Side-chain swaps in a nanobody modelled against a bacterial acetyltransferase

The target is a bacterial GNAT family N-acetyltransferase.

Target sequence: MVENFQSLSAFERDMAEHGYEYWFVMADGEDGQPQVVGYTGGHEEPETNRFFISKIYLLAQHRGRGFARQVVEFYDRLCRERGLGAMYLTVNKHNELGVRAYKGTGFAVIDAVETDIGEGFIMDDYVMERPAGLRA

Starting nanobody, numbered sequentially rather than by an antibody scheme: QVQLQESGGGLVQAGGSLRLSCAVSGINFRLLDLYWYRQAPGKQRELVAIILDAGVTYYADSAKGRFTISRDNTKNTVYLQMDNLKPEDTAVYYCNALLKDFEYWGQGTQVTVSS

Modelled complex:
């Protein structure tokens, strides 16, 4: 997997605000041209020496199982290149498939959080973390 | 309850313009990534445009240069400005919102471009 991820152009990114970085997930289209099949992004968290993955999205036809592993491998390289010790994300407690998929790539549940998503609704999430380097 | 309500569809001549709106209620709009999709008769639903909570945009090749997605966080509304419309733009246009692994859809609004 080389070049499955491509940085957004200057017109299409908000890197200057809050340190967020985004990448498109690219696959070959039917015409032989690369096409966007999803995106991922997040920011460094210097206080804990980790990368927070805030967004992962793939179009349904492009398979979550193979995608989850490729995204994790991408962030593992990013963490190693930048000297970050781990990556982490949040996933809804009731998304059993998502939780199982992340565990399969080396994430472990380390905490739980609630997020107010407006109108009195609370999003109940696990915090899941994976050490960088796969030495773990 | 989270609701997405599209409006602004209708009949327009080729070369014309149309602005779709999608009003969102029941959730903190600023947290959402927002999408426009479309589905023509007999075809699969296809992505048209994305605007992230941070304002970053993406357009499918069919929309580049002609369509503009925007959001107004004070009105909890996402827009799709469609210019230089063509008969092949005829489709039901759907608003879609994503918060992490939660996904919400509107019912769609019909756009018909006459030749």

All structures and binding outcomes described here are computed predictions, not measurements.

In the first trial, the G26N variant is predicted to bind about as well as the starting design, which remains the baseline. Gly26 in the binder's CDR1 only grazes the target's Gly118 and Glu119. Asparagine rests against Glu119, but the binder's Leu99 loses contact with the target's Met123, and the two changes may cancel.

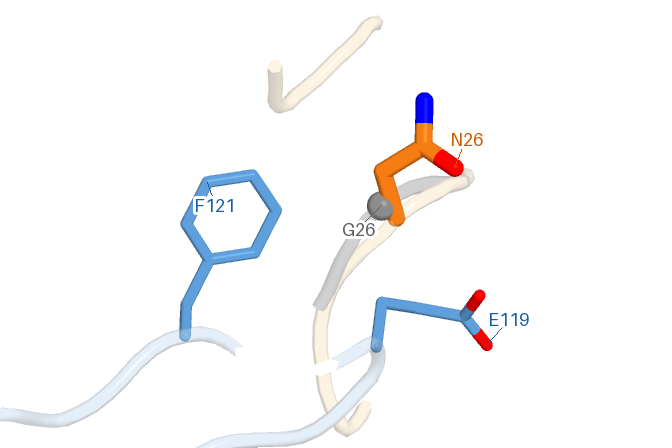
G26N beside the target's Glu119 and Phe121, with the old side chain in gray, the new in orange and target residues in blue. These views use one predicted model apiece and draw its polar contacts as dashes; the text goes by what most predictions agree on, which may be fewer bonds.

Compared with the baseline, the binder carrying G26Y shows essentially no change in predicted affinity. Tyrosine makes the same trade as asparagine, gaining the target's Glu119 while the binder's Leu99 leaves Met123. The position appears tolerant but unrewarding, and glycine stays.

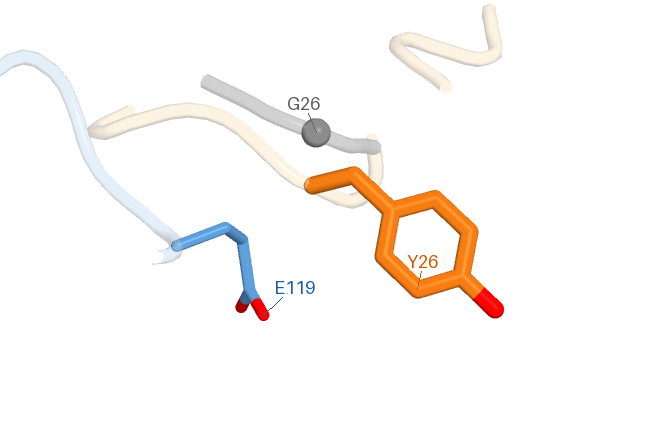
G26Y beside the target's Glu119.

Set against the baseline, the variant combining L52W and D53W is predicted to bind far more weakly. In CDR2, Leu52 lies against the target's Tyr22 and Tyr39, and Asp53 forms a salt bridge with its Lys55. The variant cannot be placed reliably on the target. Added bulk and lost charge are both plausible causes, and the trial does not separate them.

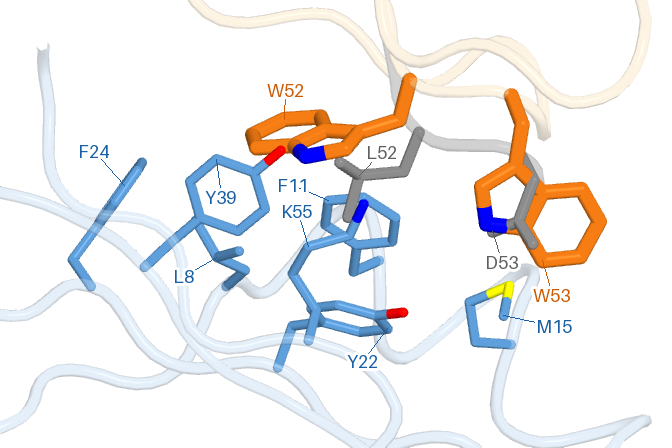
L52W and D53W with the target's Leu8, Phe11, Met15, Tyr22, Phe24, Tyr39 and Lys55.

Introduced into the baseline, F102G loosens predicted binding. Phe102 in CDR3 sits against the target's Asn92 and Met123, and with glycine there the binding arrangement becomes uncertain. Removing the ring probably takes away an anchor while making the loop more flexible.

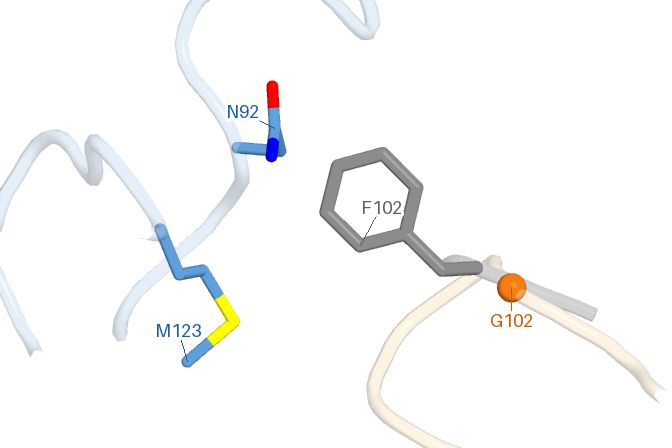
F102G with the target's Asn92 and Met123.

The next swap of interest, L52H, impairs modelled binding. Histidine keeps leucine's contact with the target's Tyr22 and hydrogen-bonds to Lys55, but gives up Tyr39, while the binder's Val56 comes away from Tyr22. The new polar contact apparently does not repay the lost hydrophobic packing.

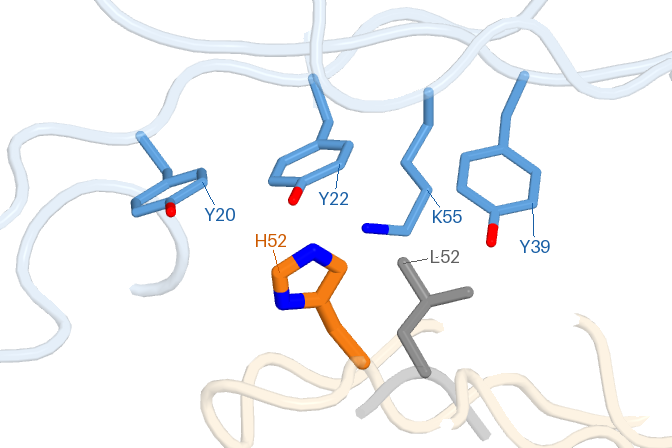
L52H with the target's Tyr20, Tyr22, Tyr39 and Lys55.

L99P moves predicted affinity downward. Leu99 in CDR3 nestles against the target's Ile117 and Met123, whereas proline merely brushes its Tyr57. The binder's Phe102 also loses Met123, suggesting that the shorter, backbone-constraining residue disturbs the loop as well as uncovering a hydrophobic patch.

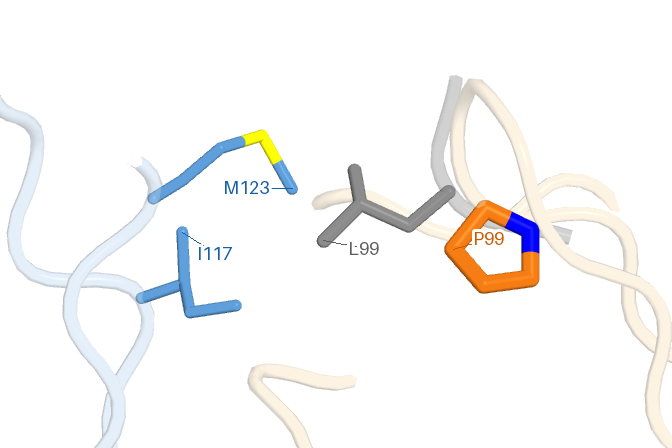
L99P with the target's Ile117 and Met123.

The F102Y variant is predicted to bind the target better, and becomes the baseline. Tyrosine retains phenylalanine's contacts with the target's Asn92 and Met123, adds Phe121, and hydrogen-bonds to Asp125 and the backbone of Asp124. Its hydroxyl seems well suited to a site where a hydrophobic surface meets polar groups. The nanobody also shifts, bringing its Val2 and Ile27 onto Phe121 and taking its Leu52 and Val56 off the target's Tyr22, so the benefit may extend beyond the local bonds.

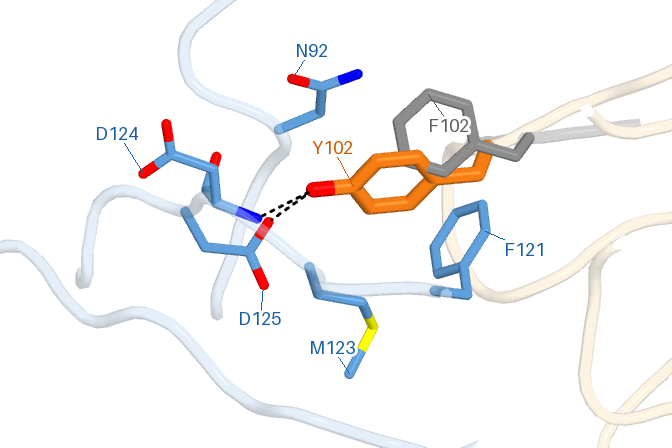
F102Y with the target's Asn92, Phe121, Met123, Asp124 and Asp125.

Relative to this baseline, the binder carrying D33I shows a loss of predicted affinity. Asp33 in CDR1 hydrogen-bonds to the target's Tyr39 and pairs with the positive charge of its Lys55. Isoleucine can do neither and leans on the target's Tyr57 instead, while the binder's Tyr35 also loses its hydrogen bond to Tyr39. The carboxylate appears to hold a small polar network together.

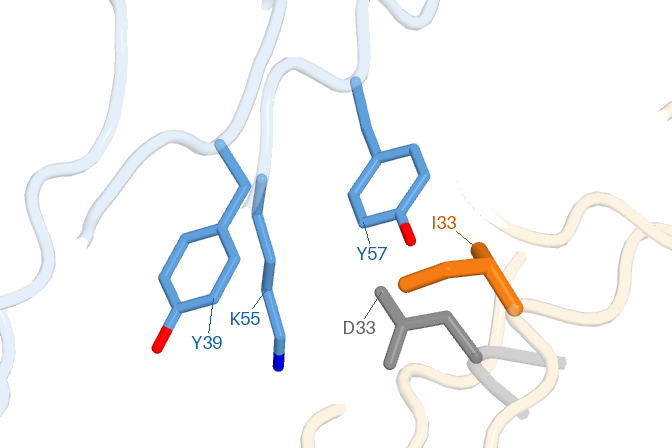
D33I with the target's Tyr39, Lys55 and Tyr57.

Set against the baseline, the L52M variant is predicted to bind more tightly, and it is carried forward. Leucine at this stage packs against the target's Tyr39; methionine keeps that contact and also reaches Phe11. A long, flexible, nonpolar chain may fit among these aromatic residues more readily than branched leucine or the rings of histidine and tryptophan.

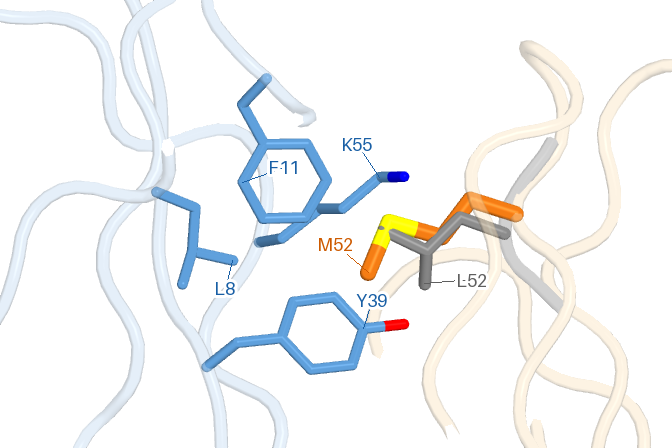
L52M with the target's Leu8, Phe11, Tyr39 and Lys55.

Built into the baseline, A54S leaves predicted binding about where it was. Alanine and serine at this CDR2 position both just skim the target's Arg13 and Asp14. The added hydroxyl finds no steady partner, and alanine is retained.

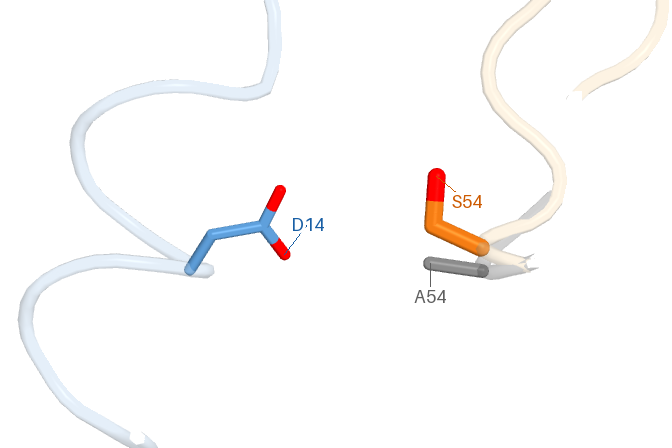
A54S beside the target's Asp14.

The next swaps of interest, Y35L and L98N, together improve modelled binding and give a new baseline. Beforehand, Tyr35 in CDR1 touches and hydrogen-bonds to the target's Tyr39, while Leu98 in CDR3 lies against its Tyr57. Afterwards Leu35 packs against Tyr57, and Asn98 supplies the hydrogen bond to Tyr39 while staying in contact with Tyr57. The binder's Asp33 also settles against Tyr39 and its Glu103 gains a hydrogen bond to Tyr57, although its Met52 and Val56 leave the target's Phe11. The two positions seem to exchange polar and nonpolar roles, but neither swap is tested alone, so the credit belongs to the pair.

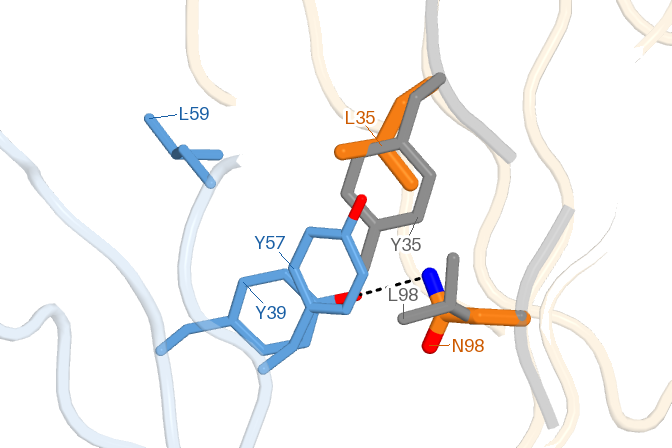
Y35L and L98N with the target's Tyr39, Tyr57 and Leu59.

M52F combined with Y102F moves predicted affinity sharply downward. Met52 now lies against the target's Phe24 and Tyr39, and phenylalanine trades Phe24 for Leu8. Phe102 keeps the target's Asn92 and Met123 but loses Phe121 and the hydrogen bonds to Asp124 and Asp125; the binder's Val2 and Tyr104 leave Phe121 too. Undoing the earlier gain from tyrosine probably contributes, and the share due to M52F is unknown.

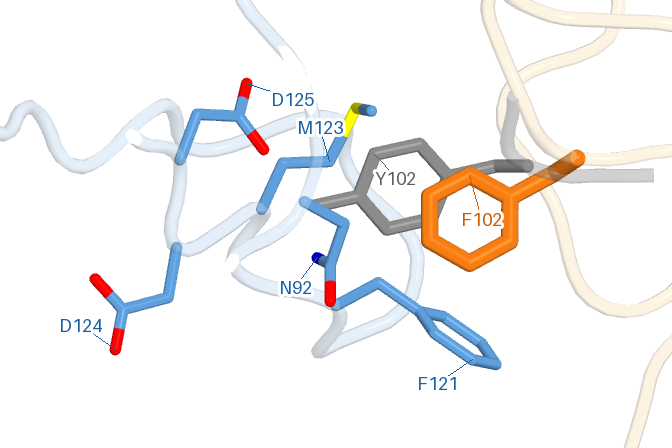
Y102F with the target's Asn92, Phe121, Met123, Asp124 and Asp125.

The Y102K variant is predicted to bind less well than the baseline. Lysine still lies along the target's Asn92 and Met123 but, despite its charge, forms no salt bridge with Asp124 or Asp125 to replace tyrosine's hydrogen bonds. Contact with the target's Phe121 is lost here and at the binder's Val2 and Ile27. Taken with glycine and phenylalanine, this suggests that the site rewards a ring and a hydroxyl together.

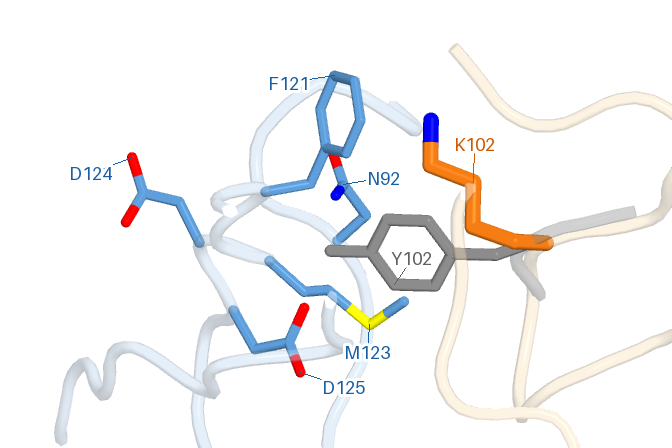
Y102K with the target's Asn92, Phe121, Met123, Asp124 and Asp125.

Compared with the baseline, the binder carrying Y58P and Y104S shows a large loss of predicted affinity. Tyr58 in CDR2 covers the target's Phe24 and Val36, of which proline keeps only Phe24. Tyr104 in CDR3 rests on the target's Phe121, whereas serine makes no lasting contact. The nanobody moves, and its Leu35 and Tyr37 lose their interactions with the target's Tyr57, although its Lys100 gains a backbone hydrogen bond there. Either missing ring, or proline's constraint on the backbone, could be responsible.

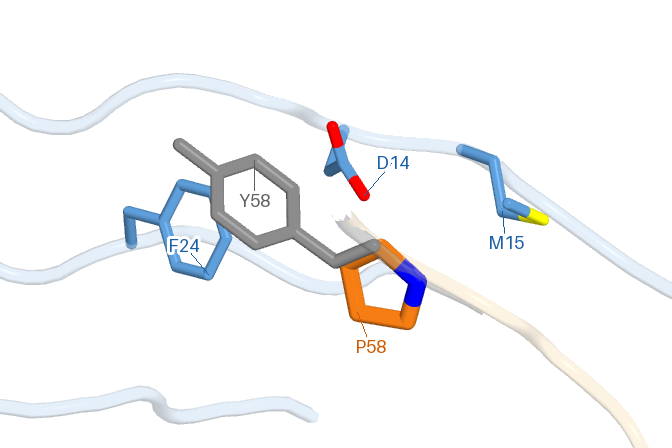
Y58P with the target's Asp14, Met15 and Phe24, the old binder superimposed on the new pose.

Set against the baseline, the variant with I27V and E103S is predicted to bind far more weakly. Ile27 in CDR1 fits against the target's Ile117 and Phe121, while the shorter valine only grazes Glu119. Glu103 in CDR3 hydrogen-bonds to the target's Tyr57 and forms a salt bridge with Arg63, and serine maintains neither. The binder shifts again, losing the contacts of its Val2 with Phe121, Asn28 with Ile117 and Leu35 with Tyr57. Weakening two separate footholds may explain the size of the loss.

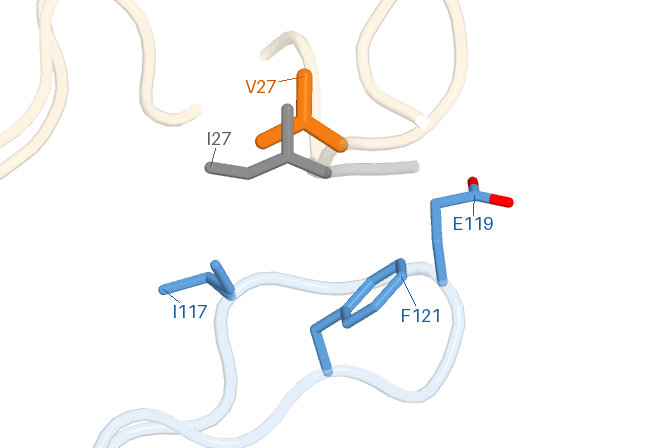
I27V with the target's Ile117, Glu119 and Phe121.

Introduced together into the baseline, Y58N and E103R loosen predicted binding. Asn58, like proline, keeps the target's Phe24 but loses Val36. Arg103 lies against the target's Tyr57 without glutamate's hydrogen bond and brings a positive charge close to Arg63. The binder's Leu35 also leaves Tyr57, and its Tyr37 leaves the target's Ala60. Repulsion in place of a salt bridge is a likely cost, though it cannot be separated from the loss of Tyr58.

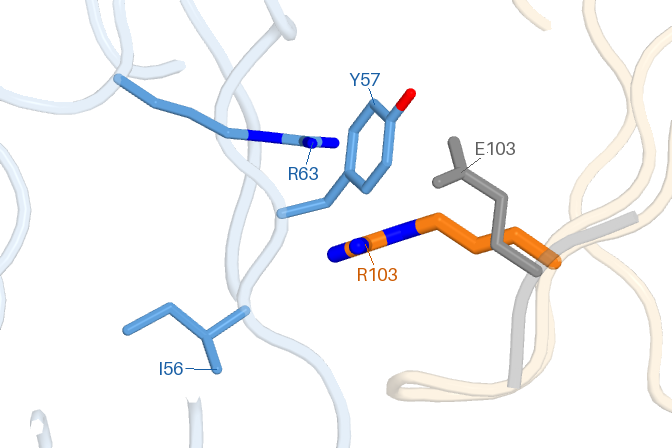
E103R with the target's Ile56, Tyr57 and Arg63.

The best design is therefore the baseline carrying Y35L, L52M, L98N and F102Y. It is predicted to bind far better than the starting nanobody, and its interface is modelled with confidence.

Final sequence: QVQLQESGGGLVQAGGSLRLSCAVSGINFRLLDLLWYRQAPGKQRELVAIIMDAGVTYYADSAKGRFTISRDNTKNTVYLQMDNLKPEDTAVYYCNANLKDYEYWGQGTQVTVSS

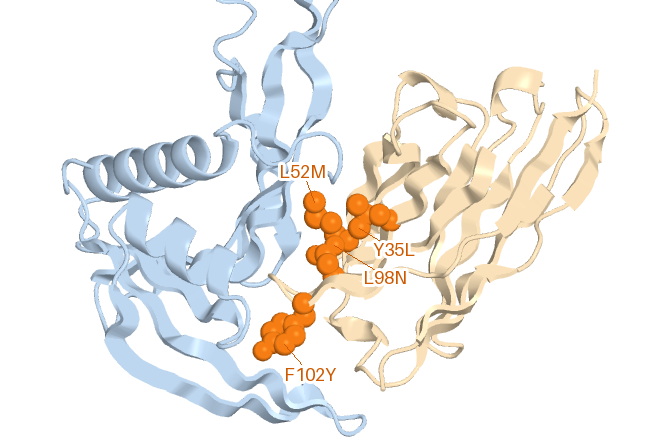
The final complex, with the target in pale blue, the binder in pale orange and the side chains that differ from the start as orange spheres.

The predictions favor a binder that holds two regions of this target. At the first, around the target's Ile117, Phe121 and Met123, they favor tyrosine at binder position 102, which combines packing with hydrogen bonds to Asp124 and Asp125, and leucine at 99. The binder's Ile27 and Tyr104 add to this packing, though each is altered only alongside another swap.

At the second, around the target's Tyr39, Lys55 and Tyr57, they favor aspartate at binder position 33, flexible nonpolar methionine at 52, and leucine at 35 paired with asparagine at 98. Paired trials also suggest keeping the binder's Asp53 and Glu103 opposite the target's Lys55 and Arg63, and its Tyr58 over Phe24 and Val36. Binder positions 26 and 54 offer little with the residues tried. The predictions argue against removing those acidic groups, facing Arg63 with a positive charge, putting a ring at 52 or proline at 99, and shortening the side chains that cover the target's hydrophobic patches.